# Shaping a nanobody against the toxin YoeB

The surface that the nanobody covers on YoeB, a toxin from Clostridia, runs from the exposed face of a helix across a neighboring loop to the edge of a strand. It mixes charged and polar side chains with nonpolar patches and exposed backbone.

Target sequence: MKLEYENPSVEKHFNDFNLMNRKIGKDLTRTTKKRHDQLKAAVNFSIYLSTGLGKPHPLYGNLKGCYWISITGNVRLVVEPDAENLDPASLKKCDSVIIKGVMDYHGQKHEWLIP

Starting nanobody: QVQLVESGGGLVQAGGSLRLSCAASGNLSKYIVVGWYRQTPGSQRELVATILRKDGKFAGNTNYVDSVKGRFTISGDNAKNTVYLQMSSLKPEDTAVYYCNLESYEDDGFGFYDYWGQGTQVTVSS

Backbone model:
Amino acid sequence: MKLEYENPSVEKHFNDFNLMNRKIGKDLTRTTKKRHDQLKAAVNFSIYLSTGLGKPHPLYGNLKGCYWISITGNVRLVVEPDAENLDPASLKKCDSVIIKGVMDYHGQKHEWLIP
Amino acid sequence: QVQLVESGGGLVQAGGSLRLSCAASGNLSKYIVVGWYRQTPGSQRELVATILRKDGKFAGNTNYVDSVKGRFTISGDNAKNTVYLQMSSLKPEDTAVYYCNLESYEDDGFGFYDYWGQGTQVTVSS
């Protein structure tokens, strides 16, 4: 799929994994890059979901329209399929995804590690 | 907890075939994703193919990168907890160390464990 980025800060880190290493560490960067490459390899978002990679889960509330994808522990890659809605037919046509960032989620607290 | 043993690598001429095996032992969860990755010197590991094992079964949820589509087939043996990569029409560009990866997901959340094999060398001569 075509990968887009929420803002220039997100794009900078995903275009320079040495920079990402310095910000979030080697282990988180390794798996984040793995997810990034897996999203690139999938033809559409429906195919990515069918792989089960990162055990994707839809988000609600202020992140409605987004999915989280496991990196490790409580760390998630947050993505938004560039689609009209999240119905199966729309996701089969979705060939573009927006990388929102990397989030540390524990209990009631959300913390963006990237941007 | 989980150990991965890769086998089946070796030296083969262009146009030839190889079958890689990844045998998983230990306590496997109900939801795992097994993948083959490859790496050349000076490069990062590259995804090749993945297969989903859901509810303890490989059910044909497979995915491939474009460079191997139509040449490589990933499959799983439920009885042996073994994943195969059948490689056909091999090219010199397929020369790499091939790694098996297993992502095992916890039933009560989105945490997971990431396991890697030690790799098996595939060399394709012209």

Residues are numbered sequentially along each chain, not by an antibody scheme. At the start, the binder's framework and third binding loop (CDR3) meet target helix residues K33, K34, R35 and Q38, while all three CDRs reach the target stretch from S50 to K55. All structures and effects on binding described here are computed predictions, not measurements. Each step applies a few swaps to the baseline, the best design so far.

## F58Y/G111D/F112W

What F58Y/G111D/F112W does is boost predicted binding, and the variant becomes the baseline. In CDR3, F112 touches only target I71, whereas the larger W112 also lies against target T31 and R35 and hydrogen-bonds to the I71 backbone, which a phenylalanine side chain cannot do. Its neighbor D111 grazes target G73, and position 58 in CDR2 makes no lasting contact either way. Binder E103 also gains a hydrogen bond to target Q38, and binder F110 reaches target R76. The tryptophan is a plausible contributor, but is not tested alone.

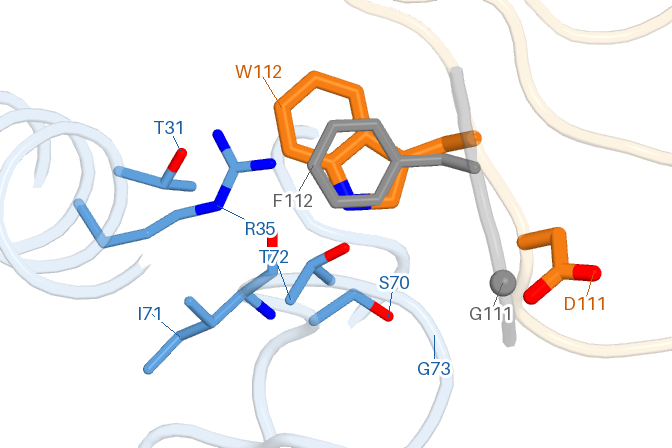
F112W and G111D beside target T31, R35, I71 and G73, with old side chains gray, new ones orange and target residues blue. In every panel, a dashed line is a polar contact in that particular model; the text follows the consensus of the predictions, so the two can differ.

## F110N/D111N

After F110N/D111N, the binder shows about the same predicted affinity as the baseline, which is retained. The ring of F110 in CDR3 rests against target H57, W68 and R76, while N110 only brushes G73 and R76. Binder position 111 stays marginal. The ring's contacts therefore seem dispensable.

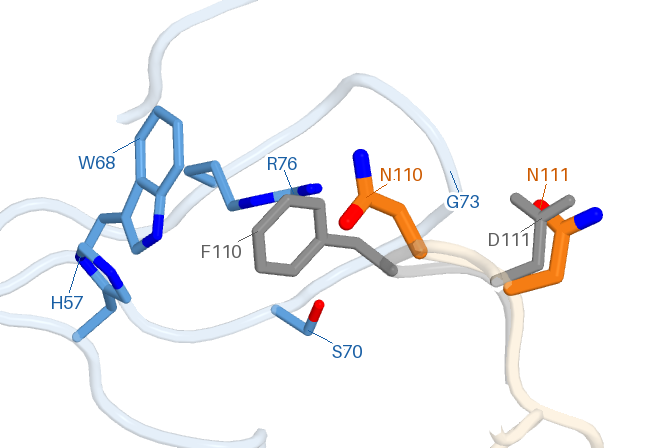
F110N and D111N near target H57, W68, G73 and R76.

## Y31W/N101M

Introducing Y31W/N101M decreases modelled affinity. In CDR1, tryptophan reproduces the tyrosine's contacts with target G52 and K55. In CDR3, nonpolar M101 gives up the asparagine's hydrogen bond to target K34, and hydrogen bonds to target Q38 and K33 disappear elsewhere. A weakened polar network along the helix may explain the loss.

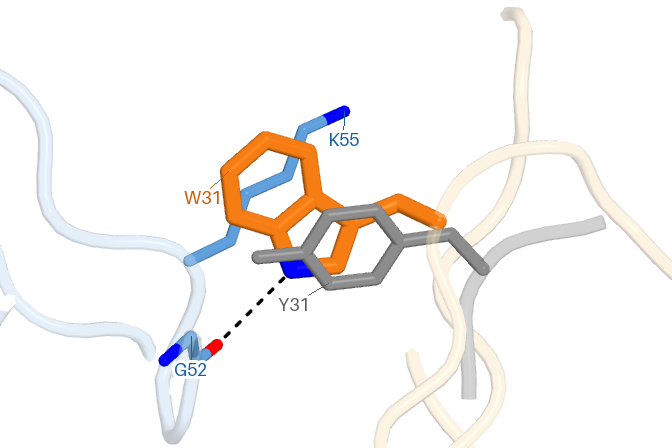
Y31W beside target G52 and K55.

## E103L/F110Y

The effect of E103L/F110Y is to reduce predicted binding sharply. E103 in CDR3 forms salt bridges with target K34 and R35 and a hydrogen bond with Q38, none of which leucine can supply. The variant cannot be placed reliably on the target, so its contacts are unknown. Since binder position 110 has tolerated a more drastic swap, suspicion falls on the lost carboxylate.

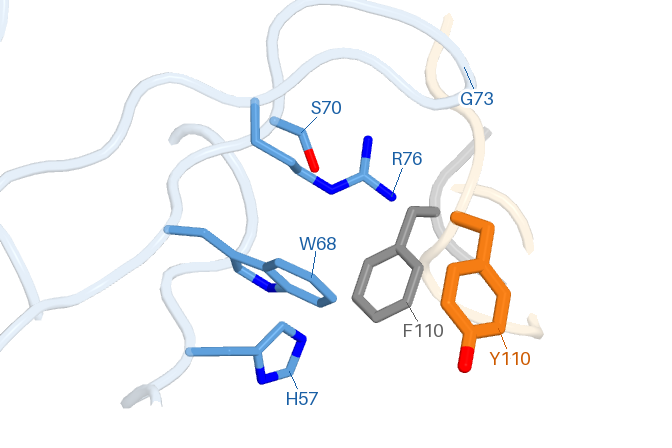
F110Y laid onto the baseline pose, near target H57, W68 and R76.

## Y31K/D114T

After Y31K/D114T, the binder shows a large loss in computed affinity. The swaps remove the CDR1 ring lying on target G52 and K55 and the CDR3 salt bridge to target K34. No dependable binding geometry emerges, but adding a positive charge and removing a negative one plausibly suits this lysine-rich surface poorly.

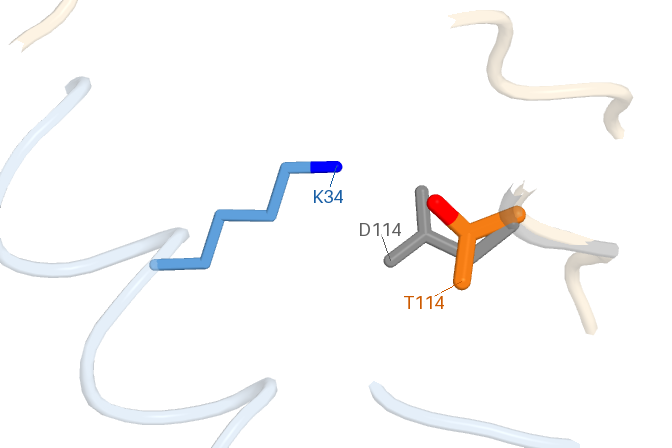
D114T laid onto the baseline pose, beside target K34.

## L52F/D114R

Introducing L52F/D114R greatly decreases predicted affinity and leaves the binder's placement uncertain. L52 in CDR2 only skims target S50, T51 and G52, and phenylalanine adds bulk there. R114 puts a positive charge where aspartate pairs with target K34. Repulsion is a reasonable inference, although crowding could contribute.

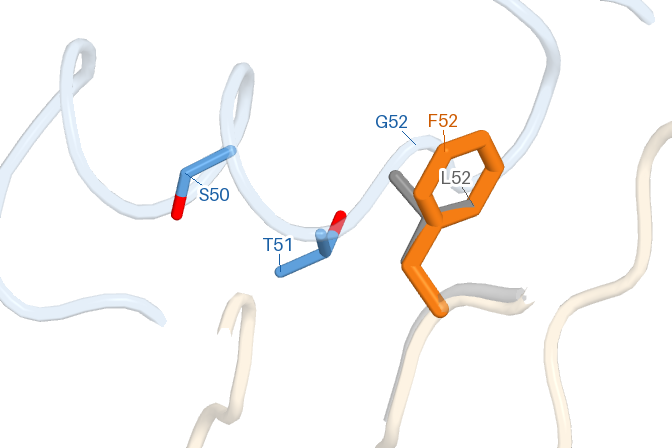
L52F overlaid on the baseline pose, near target S50, T51 and G52.

## E103Q/F110Q/W112Y

What E103Q/F110Q/W112Y does is cut modelled binding severely. Within CDR3, Q103 keeps the glutamate's shape but lacks the charge that pairs with target K34 and R35. The ring at 110 also goes, and a smaller one replaces the tryptophan lying on target T31, R35 and I71. With no trustworthy model of the complex, these costs cannot be separated.

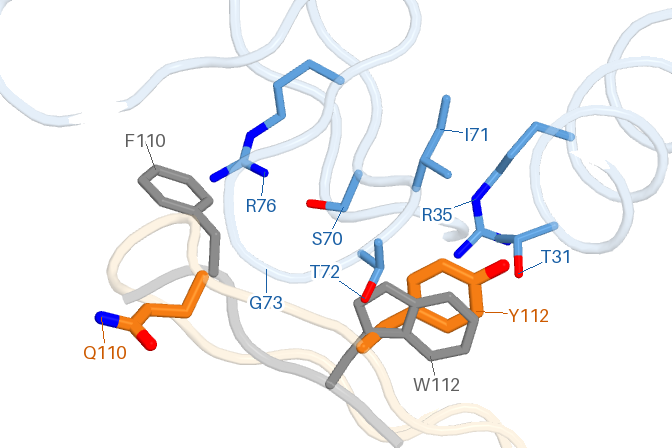
W112Y and F110Q overlaid on the baseline pose, near target T31, R35, I71 and R76.

## Y31G/D111R

After Y31G/D111R, expected affinity falls far below the baseline, and the new contacts cannot be resolved. Glycine removes the side chain resting on target G52 and K55 and may loosen CDR1. Arginine replaces a CDR3 aspartate that hardly reaches target G73, yet the charge reversal could still matter near a basic surface.

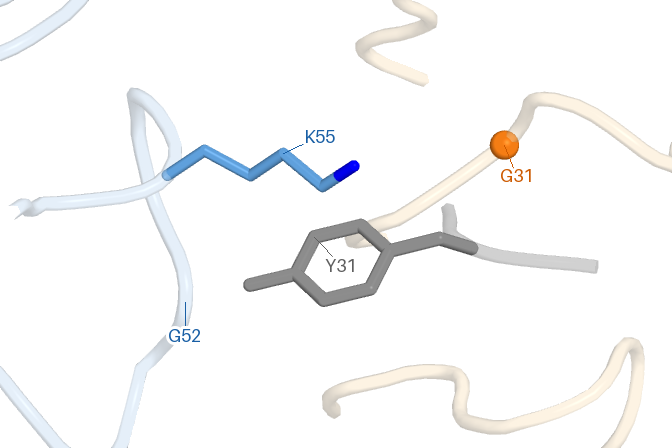
Y31G laid onto the baseline pose, beside target G52 and K55.

## N101P/E103D/F110S

Introducing N101P/E103D/F110S strongly decreases computed affinity, with no reliable arrangement of the two proteins. Proline lacks the amide that bonds to target K34 and may distort the base of CDR3. D103 keeps its charge but has less reach toward target K34 and R35, and S110 lacks the ring that meets target H57, W68 and R76. Retaining an acid at binder position 103 is not enough in this combination.

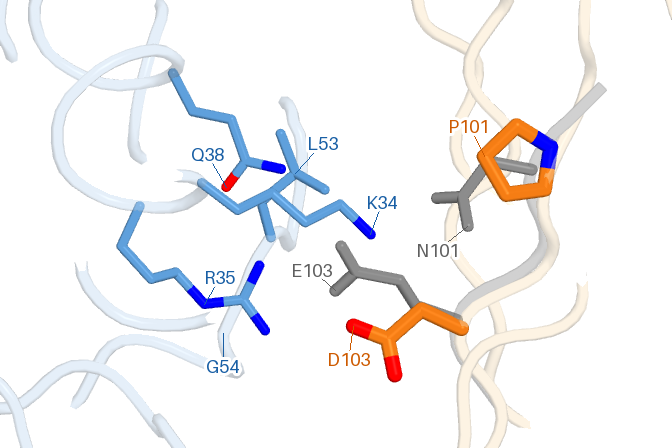
E103D and N101P laid onto the baseline pose, near target K34, R35 and Q38.

## G109D/D114G

The effect of G109D/D114G is to lower predicted binding steeply. In CDR3, a flexible glycine grazing target K55 becomes aspartate, while the aspartate paired with target K34 is removed. The resulting pose is uncertain, but net charge is unchanged, which suggests that an acid's location matters.

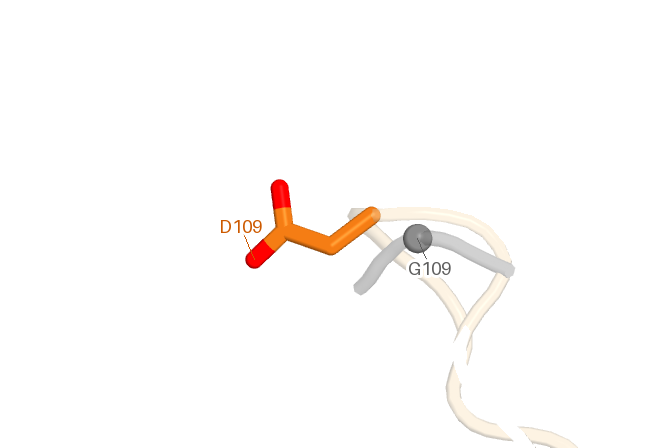
G109D, with no target residue close enough to be drawn.

## L52T/D111E

After L52T/D111E, the binder shows a loss in modelled affinity. T52 turns the leucine's glancing CDR2 contact into packing on target T51 and a hydrogen bond to its backbone. In CDR3, E111 loses the faint contact with target G73, and F110 leaves target H57. These mixed changes do not clearly explain the decline.

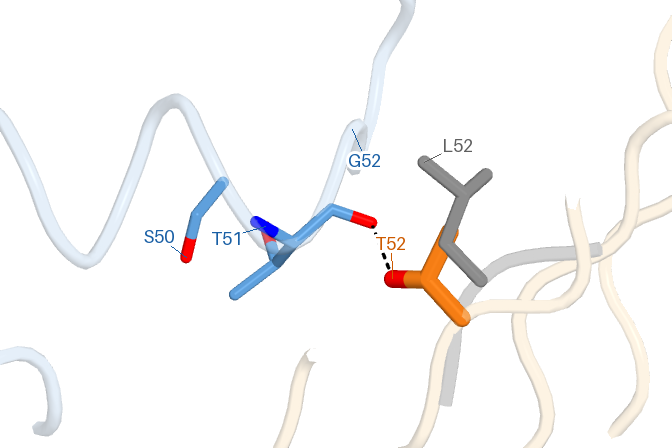
L52T beside target S50, T51 and G52.

## Y31P/Y105T

Introducing Y31P/Y105T increases predicted affinity, and both swaps enter the baseline. P31 in CDR1 gives up the tyrosine's hold on target G52 and K55. In CDR3, Y105 hydrogen-bonds to target R35 and the G54 backbone, whereas the smaller T105 sits against target T51 and G52.

The whole binder shifts. Framework Y37 now leans on target K34, and framework R45 makes a backbone hydrogen bond to target K33, though it also nears the like-charged target R30. Binder Q44 and E103 lose their hydrogen bonds to target K33 and Q38, respectively. Removing two bulky rings may allow a better overall fit, but neither swap can be credited alone.

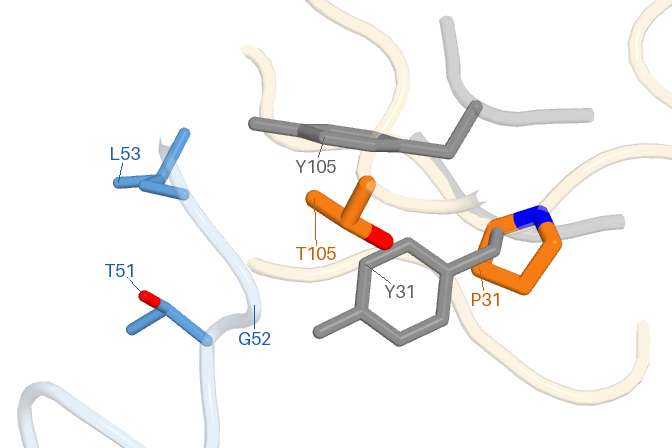
Y105T and Y31P with target T51, G52 and L53, the previous binder laid onto the new pose.

## D107H/D114N

What D107H/D114N does is reduce computed binding. In the shifted baseline, these CDR3 aspartates form salt bridges with target K55 and K34, respectively. H107 scarcely reaches its lysine, while N114 keeps a neutral hydrogen bond to K34. Weaker charge pairing is the likely cost.

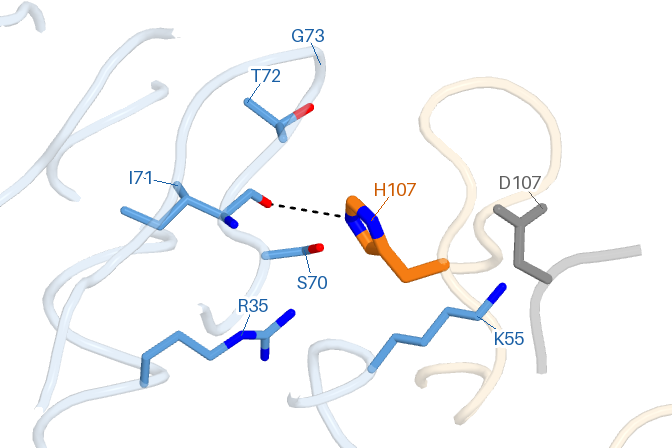
D107H with target R35, K55 and I71, the previous binder laid onto the new pose.

## N101L/D107L/W112L

After N101L/D107L/W112L, the binder shows a large drop in predicted affinity. All three CDR3 leucines stay near the target: L101 grazes K34, L107 rests on K55, and L112 touches G54 as well as the tryptophan's current partner, K55. However, the hydrogen bond from N101 and the salt bridge from D107 are gone, and binder W116 leaves target K34. Nonpolar contact seems a poor substitute for polar pairing with these lysines.

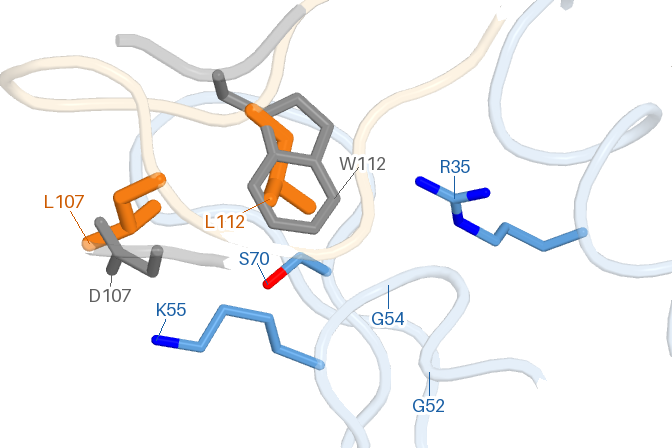
W112L and D107L near target R35, G54 and K55.

## E103K/D107L/D114P

Introducing E103K/D107L/D114P greatly decreases modelled affinity, and no credible pose remains. The swaps remove the CDR3 acids paired with target K34, R35 and K55. K103 probably adds repulsion, and P114 may strain the loop.

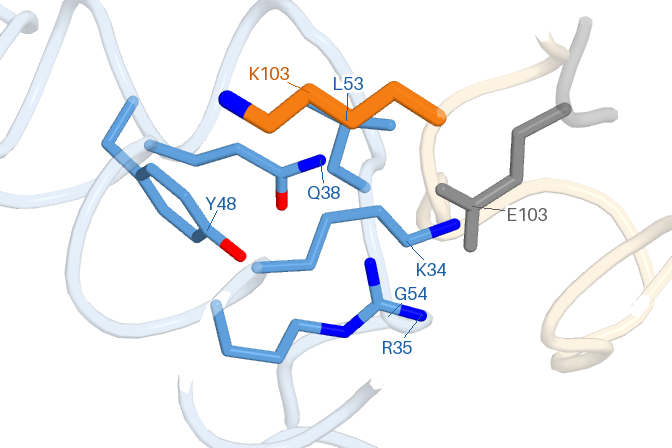
E103K overlaid on the baseline pose, near target K34, R35, Q38 and L53.

## T105D/D107L

The effect of T105D/D107L is to weaken predicted binding drastically. In CDR3, D105 places a charge where threonine lies against the uncharged target T51 and G52, and L107 cannot form the salt bridge to target K55. The new contacts are undetermined, but burying an unpaired carboxylate could be costly.

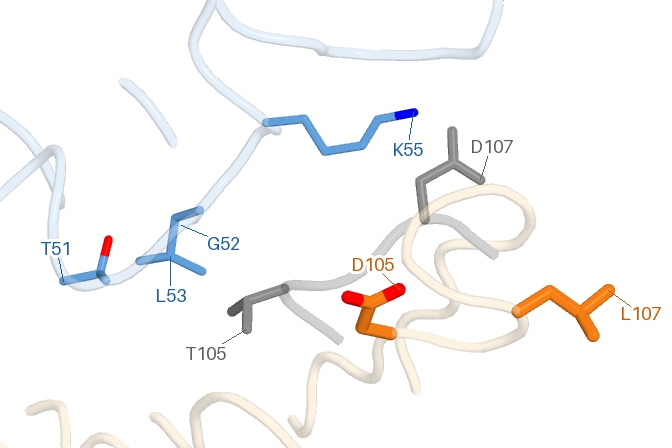
T105D and D107L overlaid on the baseline pose, near target T51, G52, L53 and K55.

## W112S/D114S

After W112S/D114S, computed affinity lies far below the baseline. S112 loses the tryptophan's contact with target K55, and S114 only brushes target K34 in place of a salt bridge. The binder moves, and its D107 also parts from K55. Two short, neutral side chains appear unable to hold this part of CDR3 in place.

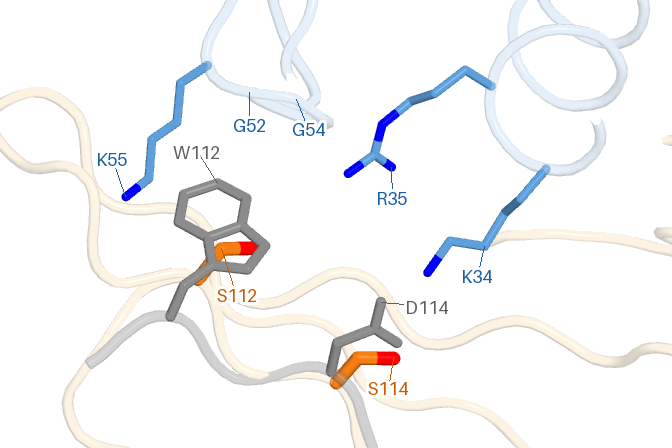
D114S and W112S with target K34, R35 and K55.

## I32Y/E106G

Introducing I32Y/E106G increases predicted affinity, and both swaps are kept. Position 32 in CDR1 has no stable target contact before or after. In CDR3, G106 just grazes target G52 and K55, where glutamate has no steady partner. Binder E103 regains its hydrogen bond to target Q38 and binder R45 moves away from target R30, although binder D107 loses its salt bridge to target K55. The benefit is probably indirect, perhaps through altered loop conformation.

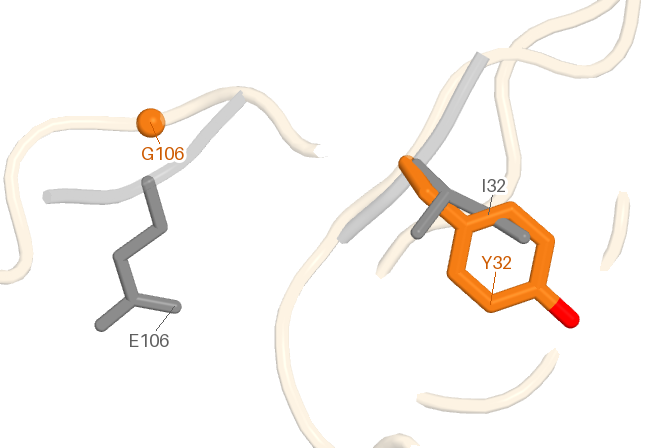
E106G and I32Y, with no target residue close enough to be drawn.

## What the predictions favor against YoeB

The best design carries Y31P/I32Y/F58Y/Y105T/E106G/G111D/F112W. It is predicted to bind far better than the starting nanobody, and its interface is modelled with confidence.

Final nanobody: QVQLVESGGGLVQAGGSLRLSCAASGNLSKPYVVGWYRQTPGSQRELVATILRKDGKYAGNTNYVDSVKGRFTISGDNAKNTVYLQMSSLKPEDTAVYYCNLESTGDDGFDWYDYWGQGTQVTVSS

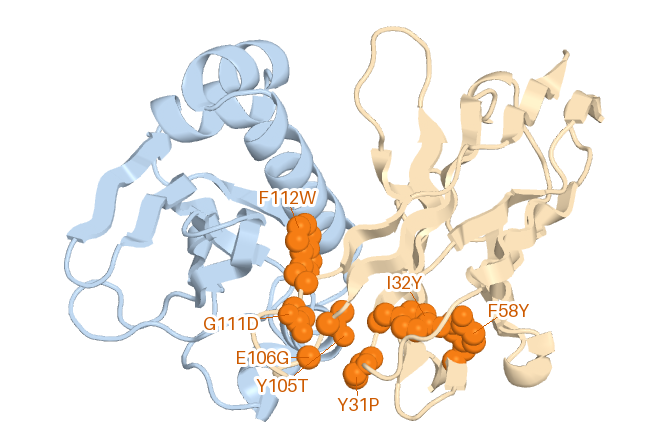
The whole final complex, with the target pale blue, the binder pale orange and side chains that differ from the start as orange spheres.

Above all, the predictions favor polar partners for target K34 and R35: glutamate at binder position 103, aspartate at 114 and a hydrogen-bonding asparagine at 101. Every step that alters one of these fares worse, although each also includes other swaps. Around them, framework Y37, Q44, R45 and L47 line the target helix from K33 to Q38, while framework N61 bonds to target S50 and N63 lies on target A41 and A42.

Against target T51 to L53, the favored design uses compact, uncharged side chains, V33 and T105, the latter introduced together with P31. It also keeps W112, whose replacements all come in poorer variants, though it is not a principal contact in the final pose. The binder's rings at 31 and 110 and its salt bridge from D107 can each be lost in a suitable context. The predictions argue against neutralizing or reversing the acids facing target K34 and R35, exchanging their polar neighbors for hydrophobic residues, and adding positive charge opposite this basic surface.